# Binder mutations at a helical site on ribose 5-phosphate isomerase B

A glutamate stood in the middle of this site on bacterial ribose 5-phosphate isomerase B, where arginines from the first and second helices of a 69-residue minibinder met it. Around it lay nonpolar helical surface, asparagines and an acidic loop. All structures and binding effects described here were computed, and would need confirming by experiment.

Target sequence: MKIAIGSDHRGFILKEDLKDYIQKLGFDYKDFGTFSEEKSDYPDSAAEVSLKVSQGQYDRGILICASGSGMNIVANKYPNIRAVVANDVNLAIMSRAHNNSNVITLGSKYVSTDVAKNIIELWLTTDYEAGRHDVRLNKLKQIENINFAE

Starting binder: QRDLTPEAARRRYRRYLAEARESGYDPQITARAVRKALRFRLIARGREDLIEAFEEVYREAVAEEERRQ

Here is the predicted structure of the unmutated complex.
Amino acid sequence: MKIAIGSDHRGFILKEDLKDYIQKLGFDYKDFGTFSEEKSDYPDSAAEVSLKVSQGQYDRGILICASGSGMNIVANKYPNIRAVVANDVNLAIMSRAHNNSNVITLGSKYVSTDVAKNIIELWLTTDYEAGRHDVRLNKLKQIENINFAE
Amino acid sequence: QRDLTPEAARRRYRRYLAEARESGYDPQITARAVRKALRFRLIARGREDLIEAFEEVYREAVAEEERRQ
């Protein structure tokens, strides 16, 4: 599994803590910034991570900002992305099991480091259930094809 | 860091299954996800010796959840 991670300045500290934890879980990652707490714009790292997941260079993207919302909005502008804001473990599990999410966004103002670690662990290890959910994901793919094929 | 013990695993199941029920999510999906995450932890820490003990915790959690139905 190839993981891309990014943040803006408000997500930087949480991103650094999560990188250490992801490594301890036995996963590798690539960090696409930001690389300090100096002010940065969330679309910059969000776009880089989202492009690499969209193109299939990375299997999963993890994006962190203050609320998670801005990162999520950017990620879902890219084809093949299924991005969710998940500030609790069960929402992260369900986004995998039912929606085959490949990008998760976190709000550093909404989750503690310990909660974020649990969210990421369960998100990285939960399988997509397929079956009846494939019907809905195929409809999503049709919507995507119409809007990006132009 | 939290202890990687059967007792800690029981608390984790109890917490996340209760949260799933409160949110209207299927607790059996949550139980399978927690089981897999704990197995990853055991392997990452070289504690495959604990896998059977943790499987028993999983079976207990599932049986308890089935009795609630």
């Amino acid at each position: 599994m190839k993981i891309a991670i990014g943040s803006d300045h408000r997500g930087f500290i949480l991103k650094e803590d999560l990188k250490d934890y992801i490594q301890k879980l036995g996963f590798d990652y690539k960090d696409f910034g930001t690389f300090s707490e100096e002010k940065s714009d969330y679309p910059d790292s969000a776009a880089e991570v989202s492009l690499k997941v969209s193109q299939g260079q990375y299997d999963r993207g993890i994006l962190i900002c203050a609320s998670g919302s801005g990162m999520n909005i950017v990620a879902n502008k890219y084809p093949n992305i299924r991005a969710v804001v998940a500030n609790d473990v069960n929402l992260a599990i369900m986004s995998r099991a039912h929606n085959n999410s490949n990008v998760i966004t976190l709000g550093s103002k909404y989750v503690s480091t310990d909660v974020a670690k649990n969210i990421i662990e369960l998100w990285l290890t939960t399988d997509y259930e397929a079956g009846r959910h494939d019907v809905r994901l195929n409809k999503l793919k049709q919507i995507e094809n119409i809007n990006f094929a132009e | 860091q939290r202890d990687l013990t059967p007792e800690a695993a029981r608390r984790r199941y109890r917490r996340y299954l209760a949260e799933a029920r409160e949110s209207g999510y299927d607790p059996q999906i949550t139980a399978r996800a927690v089981r897999k995450a704990l197995r990853f932890r055991l392997i990452a820490r070289g504690r495959e010796d604990l896998i059977e003990a943790f499987e028993e915790v999983y079976r207990e959690a599932v049986a308890e959840e089935e009795r609630r139905q």

Each step mutated the template, meaning the best binder up to that point, and was compared with it. Residues belong to the binder unless marked as the target's.

## Step 1: I29V/T30V/A44N

On helix 2, I29 lay against target M94, H98 and E129, T30 hydrogen-bonded to target N90, and A44 touched target L25. The variant ranked higher and became the template.

V29 kept target M94 and E129 but left H98, V30 rested on target N90, and N44 hydrogen-bonded to the backbone of target L25. That new bond may have helped, though the mutations' effects could not be separated.

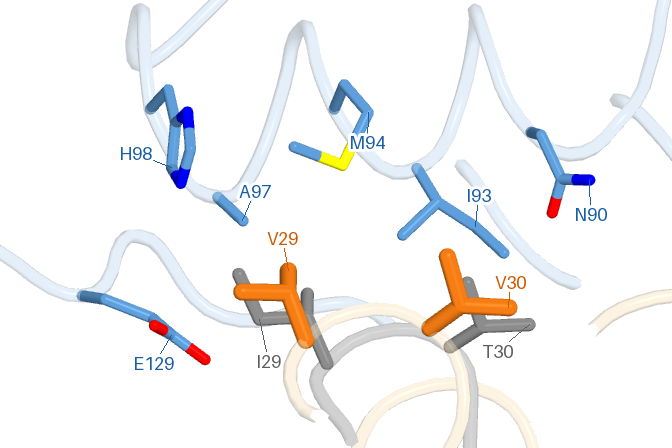
I29V and T30V near target N90, M94, H98 and E129, with old side chains gray, new ones orange and target residues blue. In every panel, a dashed line is a polar contact in that particular model; the text follows the consensus of the predictions, so the two can differ.

## Step 2: Y25L/N44I/I51V

Loop residue Y25 covered target N90 and M94, N44 bonded to the backbone of target L25, and I51 on helix 3 had no lasting target contact. This combination ranked lower and was dropped.

The new leucine kept the tyrosine's partners, and V51 stayed off the target. I44 touched target L25, but its side chain could not hydrogen-bond, a plausible source of the loss.

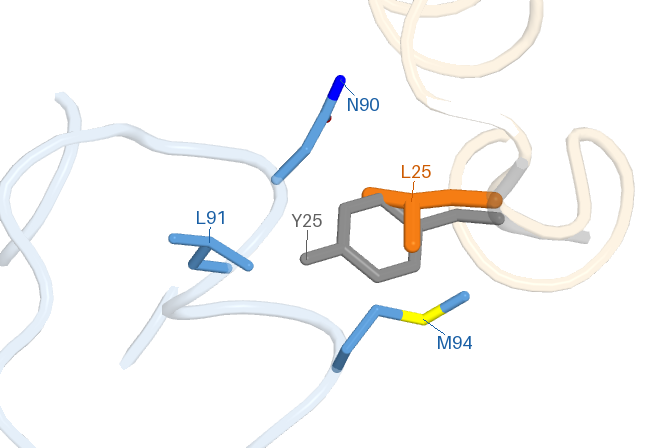
Y25L beside target N90, L91 and M94.

## Step 3: R12I/Y16W/F40I

On helix 1, R12 hydrogen-bonded to target N118 and formed a salt bridge with target E121, while Y16 touched target V89 and made a backbone hydrogen bond with target N90. F40 on helix 2 lay on target F27 and T125. By the model, the variant was less likely to bind, so the template stood.

I12 had no steady partner, W16 met target V89 and N118 without the hydrogen bond, and I40 kept only target T125. The lost polar bonds probably contributed.

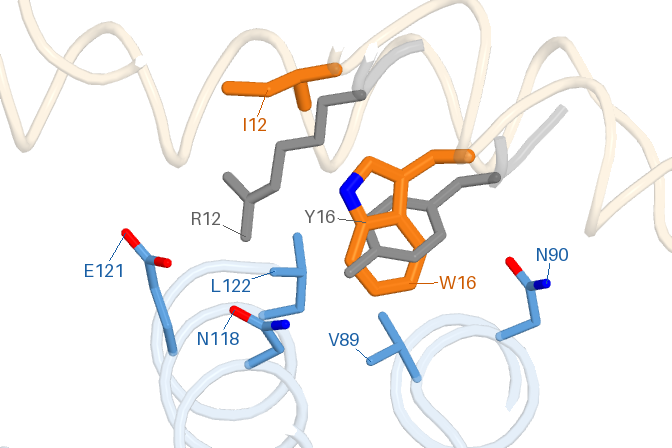
Y16W and R12I facing target V89, N90, N118 and E121.

## Step 4: V29Q/R41N

V29 sat against target M94 and E129, and R41 on helix 2 formed a salt bridge with target E121. The pair ranked far lower and was discarded.

The binder could not be placed reliably, leaving no contacts to read. Removing a charge beside target E121 and putting an amide against a methionine were both possible causes.

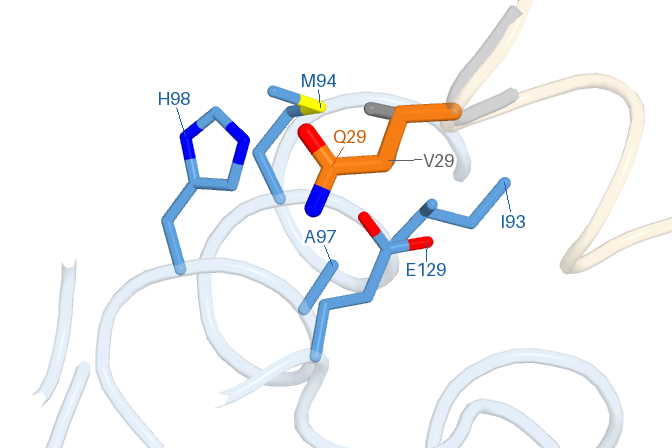
V29Q laid onto the template's pose, near target M94, H98 and E129.

## Step 5: A20S/A37I

A20 on helix 1 grazed target N90, and A37 on helix 2 nestled against target E121 and L122. Binding became far less likely in the model, and neither mutation was kept.

No dependable arrangement of the complex emerged. Isoleucine may have been too bulky where alanine let the helix approach closely, although the serine could also have mattered.

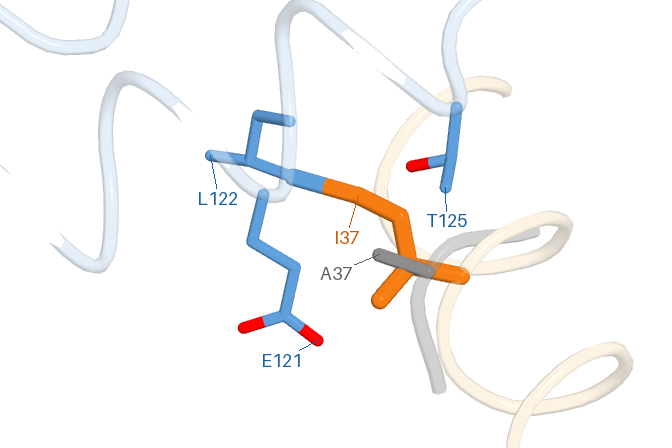
A37I with target E121, L122 and T125.

## Step 6: R15K/F40V

R15 on helix 1 had no regular partner on the target, while F40 touched target F27 and T125. This design ranked higher, and both mutations entered the template.

K15 likewise made no steady contact, and V40 retained only target T125. The contacts did not explain the gain, but an aromatic ring was evidently dispensable at position 40.

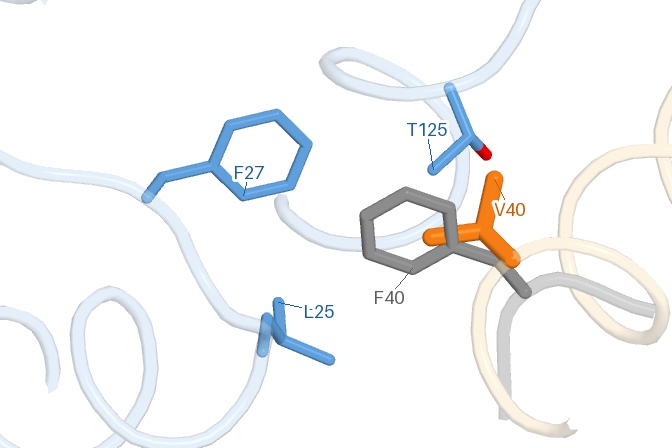
F40V beside target L25, F27 and T125.

## Step 7: R12D/V29K/K36E

R12 engaged target N118 and E121, and V29 touched target M94. K36 on helix 2 lay along target T125 and formed a salt bridge with target D127. The result ranked far lower and was set aside.

Its placement was too uncertain to interpret. The charge reversals would have put acids opposite target E121 and D127, suggesting repulsion, and lysine may have suited the methionine surface poorly.

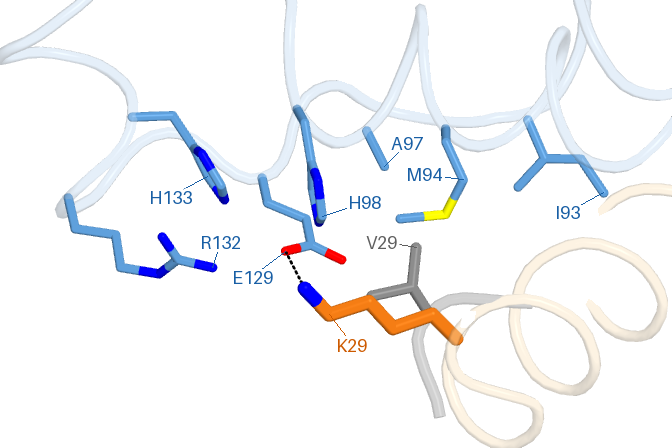
V29K near target M94, H98, E129, R132 and H133.

## Step 8: R12A/Y25V/K36R

R12 bonded to target N118 and E121, Y25 covered target N90 and M94, and K36 met target T125 and D127. The model rated this variant less likely to bind, leaving the template unchanged.

A12 lost the arginine's contacts, whereas V25 and R36 preserved their predecessors' partners, including the salt bridge. That pointed toward position 12, although other contacts shifted too: a backbone hydrogen bond with target N90 passed from Y16 to E19.

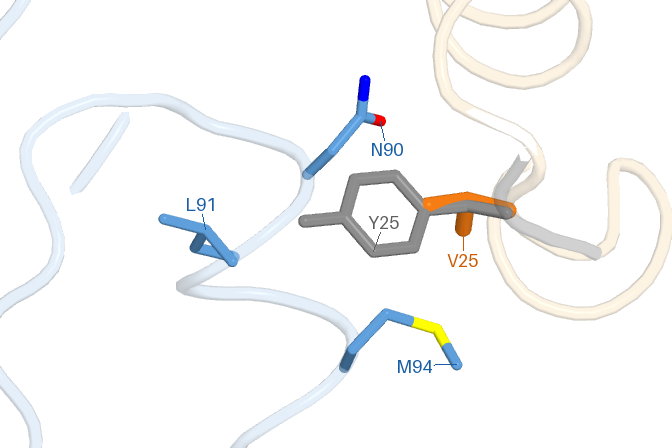
Y25V next to target N90, L91 and M94.

## Step 9: V34F/K36I

V34 on helix 2 only brushed target L122, and K36 lay on target T125 while pairing with target D127. These mutations ranked far lower and went no further.

F34 pressed against target L122, and I36 kept target T125 without the salt bridge. The added nonpolar contact apparently did not make up for the missing charge, or the ring itself fitted badly.

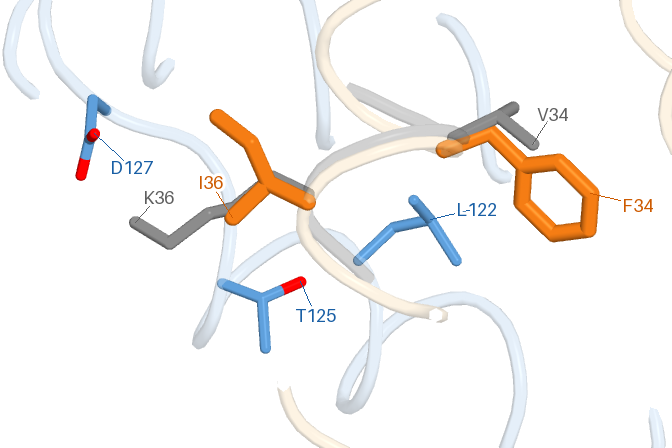
K36I and V34F with target L122, T125 and D127.

## Step 10: V34Q/N44Y

V34 lay just within reach of target L122, and N44, in this template, hydrogen-bonded to the backbone of target K24. The variant was predicted to be far less likely to bind and was not retained.

Q34 touched target L122, while Y44 spread over target K24, L25 and G26 and bonded to the backbone of target Q23. Y25 also gained target L91. These broader contacts did not explain the fall; partly burying the glutamine's amide was one possible cost.

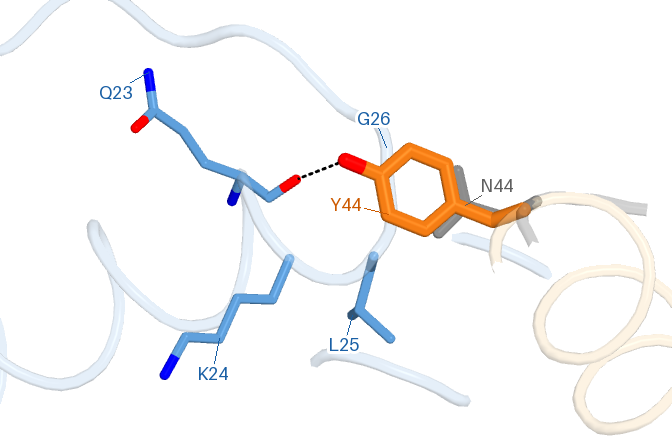
N44Y alongside target Q23, K24, L25 and G26.

## Step 11: R32K/K36G/N44M

Along helix 2, R32 formed a salt bridge with target E129, K36 engaged target T125 and D127, and N44 bonded to the backbone of target K24. The design ranked lower, so the template stayed.

K32 scarcely reached target E129, G36 only skimmed target T125, and M44 rested on target L25 and G26. Losing the polar bonds probably hurt, and glycine may also have loosened the helix.

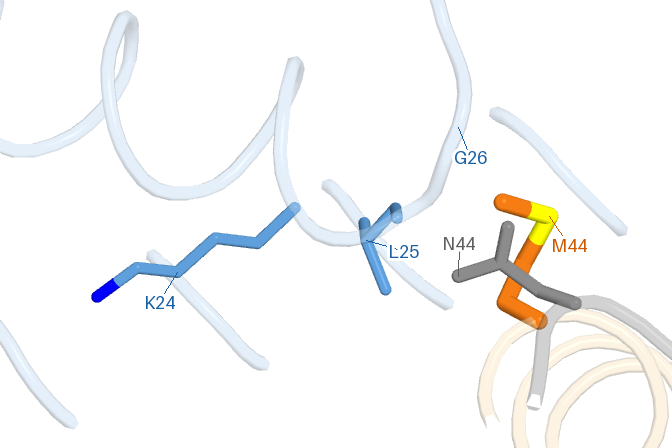
N44M near target K24, L25 and G26.

## Step 12: V29L/R32N/R41D

V29 touched target M94, while R32 and R41 paired with target E129 and E121, respectively. Ranking far lower, this variant was discarded.

L29 reached across target I93, M94, A97 and H98, but N32 had no lasting contact and D41 sat near the like charge of target E121. Repulsion and lost salt bridges likely outweighed any benefit from the leucine.

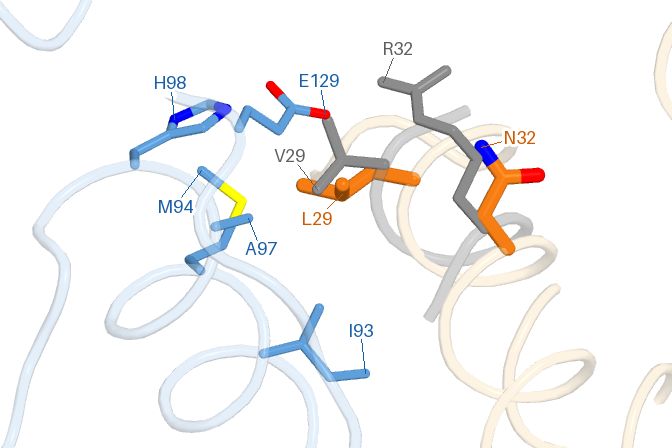
V29L and R32N facing target I93, M94, A97, H98 and E129.

## Step 13: R2F/Y16F

R2, in the N-terminal loop, had no stable target contact. Y16 touched target V89, made a backbone hydrogen bond with target N90 and hydrogen-bonded to target N118. By the model, the variant was more likely to bind, and it became the template.

F2 settled on target Y21, K24 and L25, and F16 lay against target V89 and N118 without the hydrogen bonds. Elsewhere, V30 gained target I93, V40 gained target F27, and the N44 bond moved to the backbone of target L25. The new patch under F2 was a plausible reason, but neither mutation was tested alone.

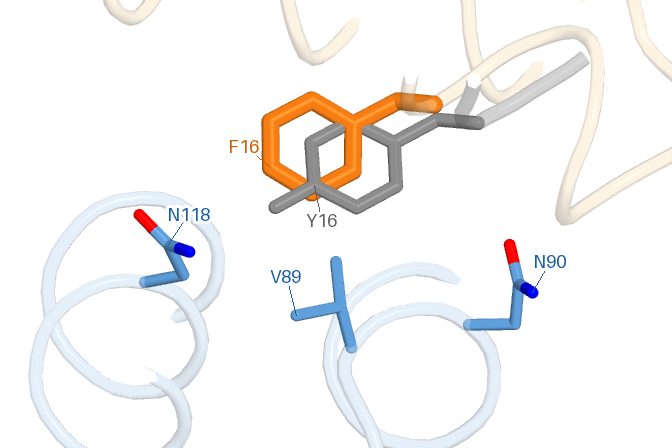
Y16F beside target V89, N90 and N118.

## Step 14: F2V/R41D

F2 rested on target Y21, K24 and L25, and R41 paired with target E121. The outcome was a far lower rank, and the template was kept.

V2 found no steady partner, D41 again approached the like charge of target E121, and R45 lost a hydrogen bond to the backbone of target K24. Both the vacated patch and repulsion could have contributed.

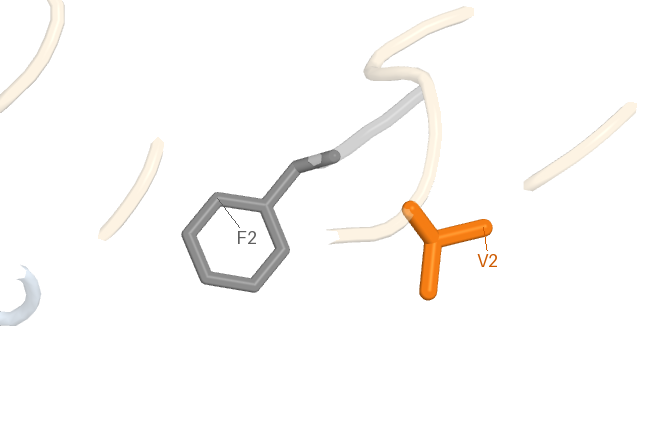
F2V with the old binder laid onto the new pose and no target residue near enough to draw.

## Step 15: K15I/Y25L

K15 made glancing contact with target N118, and Y25 covered target N90 and M94. The model made binding far less likely, so both mutations were dropped.

I15 had no lasting contact, and the leucine kept the tyrosine's partners. F2 lost target K24, V30 lost target I93, and F16 shifted from target N118 to L122. The mutated positions' own contacts explained little, though these shifts hinted at a differently seated binder.

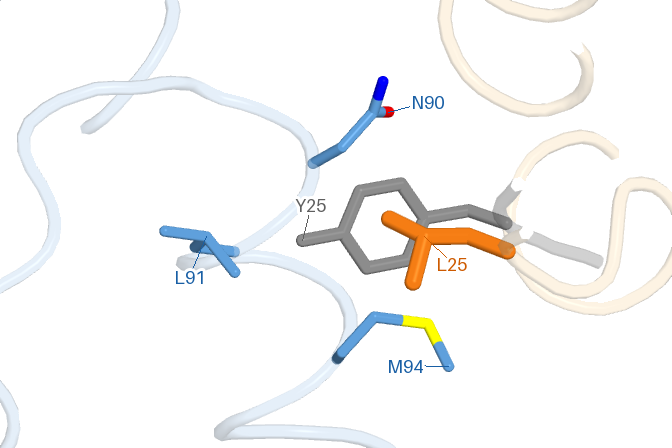
Y25L against target N90, L91 and M94.

## Step 16: F2Y/K36L

F2 occupied the patch of target Y21, K24 and L25, while K36 met target T125 and D127. This pair ranked far lower and was not carried forward.

Y2 made no steady contact despite keeping a ring, and L36 touched target D127 with no charge to offer. The hydroxyl may have disfavored the patch, and leucine was probably a poor neighbor for a carboxylate.

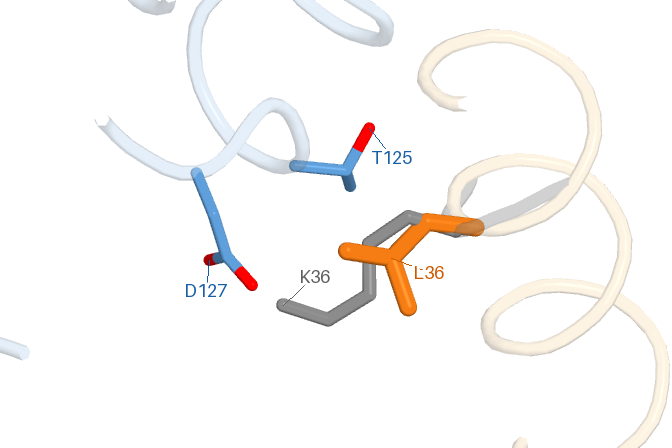
K36L next to target T125 and D127.

## Step 17: F2R/N44S

F2 lay on target Y21, K24 and L25, and N44 bonded to the backbone of that same leucine. Predicted binding was far less likely, and the template held.

There was no trustworthy pose. Earlier templates had tolerated R2, so its return alone seemed an incomplete explanation. Removing the ring while shortening residue 44 may have released this end of the interface.

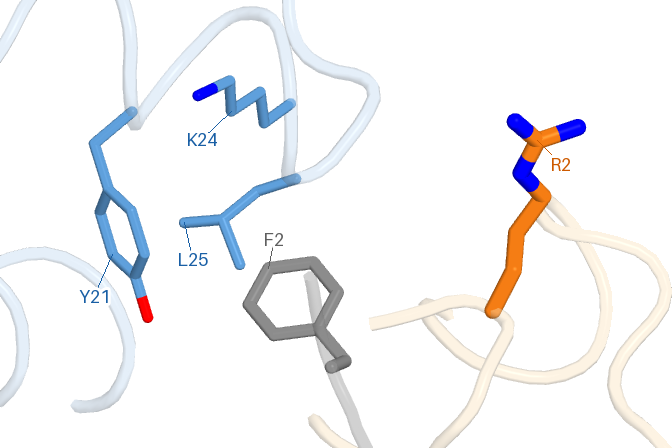
F2R laid onto the template's pose, beside target Y21, K24 and L25.

## Step 18: F2V/V30D

F2 contacted target Y21, K24 and L25, and V30 touched target I93. The variant ranked far lower and was set aside.

Its position on the target remained uncertain. Valine at position 2 had already missed the patch in step 14, and aspartate would have brought a charge against nonpolar target I93, so both were suspects.

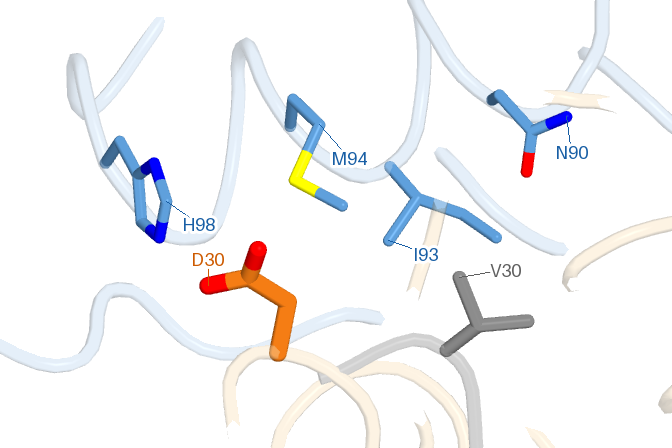
V30D laid onto the template's pose, near target N90, I93, M94 and H98.

## Step 19: F16Y/R32F

F16 sat against target V89 and N118, and R32 paired with target E129. These mutations ranked far lower, and the template remained.

Y16 touched target V89 and regained the backbone hydrogen bond with target N90, while F32 had no regular partner. V30 moved from target I93 to N90, and V40 left target F27. Since earlier templates had carried Y16, the lost salt bridge seemed the likelier cause, though it was not isolated.

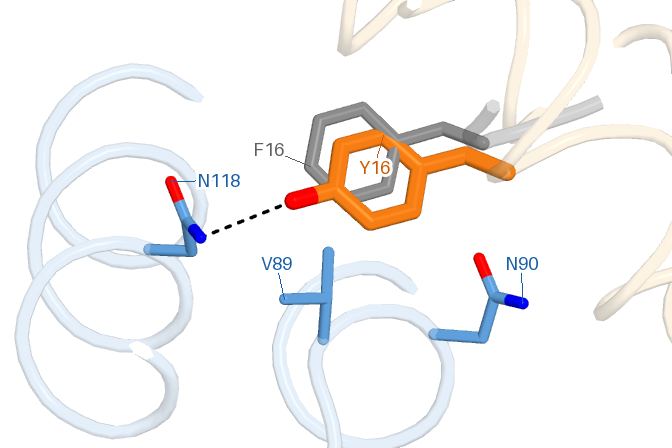
F16Y with target V89, N90 and N118.

## The combined design: R2F/R15K/Y16F/I29V/T30V/F40V/A44N

The best design joined the mutations of steps 1, 6 and 13. It ranked far higher than the starting binder, and its interface was predicted with confidence.

Final binder: QFDLTPEAARRRYRKFLAEARESGYDPQVVARAVRKALRVRLINRGREDLIEAFEEVYREAVAEEERRQ

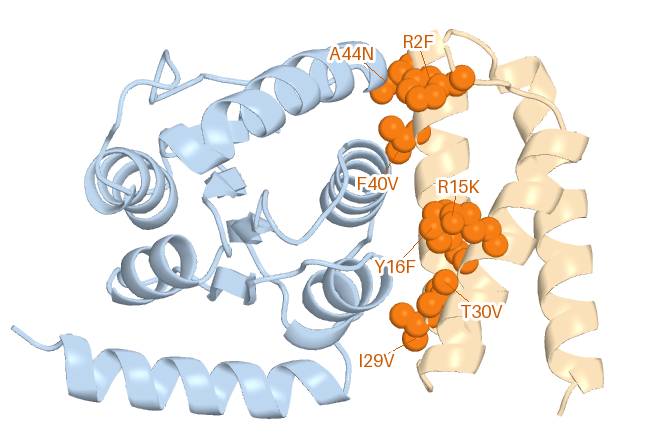
The whole final complex, with the target pale blue, the binder pale orange and side chains that differ from the start as orange spheres.

## What the predictions favored

The predictions favored positive side chains opposite the target's acids: R12 and R41 at target E121, R32 at target E129, and K36 at target D127. Every variant that removed one of these charges ranked lower, and those with a reversal ranked far lower. Mutations always came in groups, so each positional preference remained an inference.

Between the charges, the model preferred compact nonpolar residues on helix 2: V29 on target M94, V30 and A33 on target I93, A37 against target E121, and V40 on target F27 and T125. Rings were favored around that helix, with F2 on target Y21, K24 and L25, F16 on target V89 and N118, and Y25 on target N90 and M94. N44 and R45 supplied hydrogen bonds to the backbone of target L25 and K24.

The predictions argued against polar or charged replacements for V29 and V30, greater bulk at 34 or 37, aliphatic substitutes for Y25, and exchanging F2 or N44. They favored a close-fitting helix with its salt bridges intact over one that simply touched more of the target.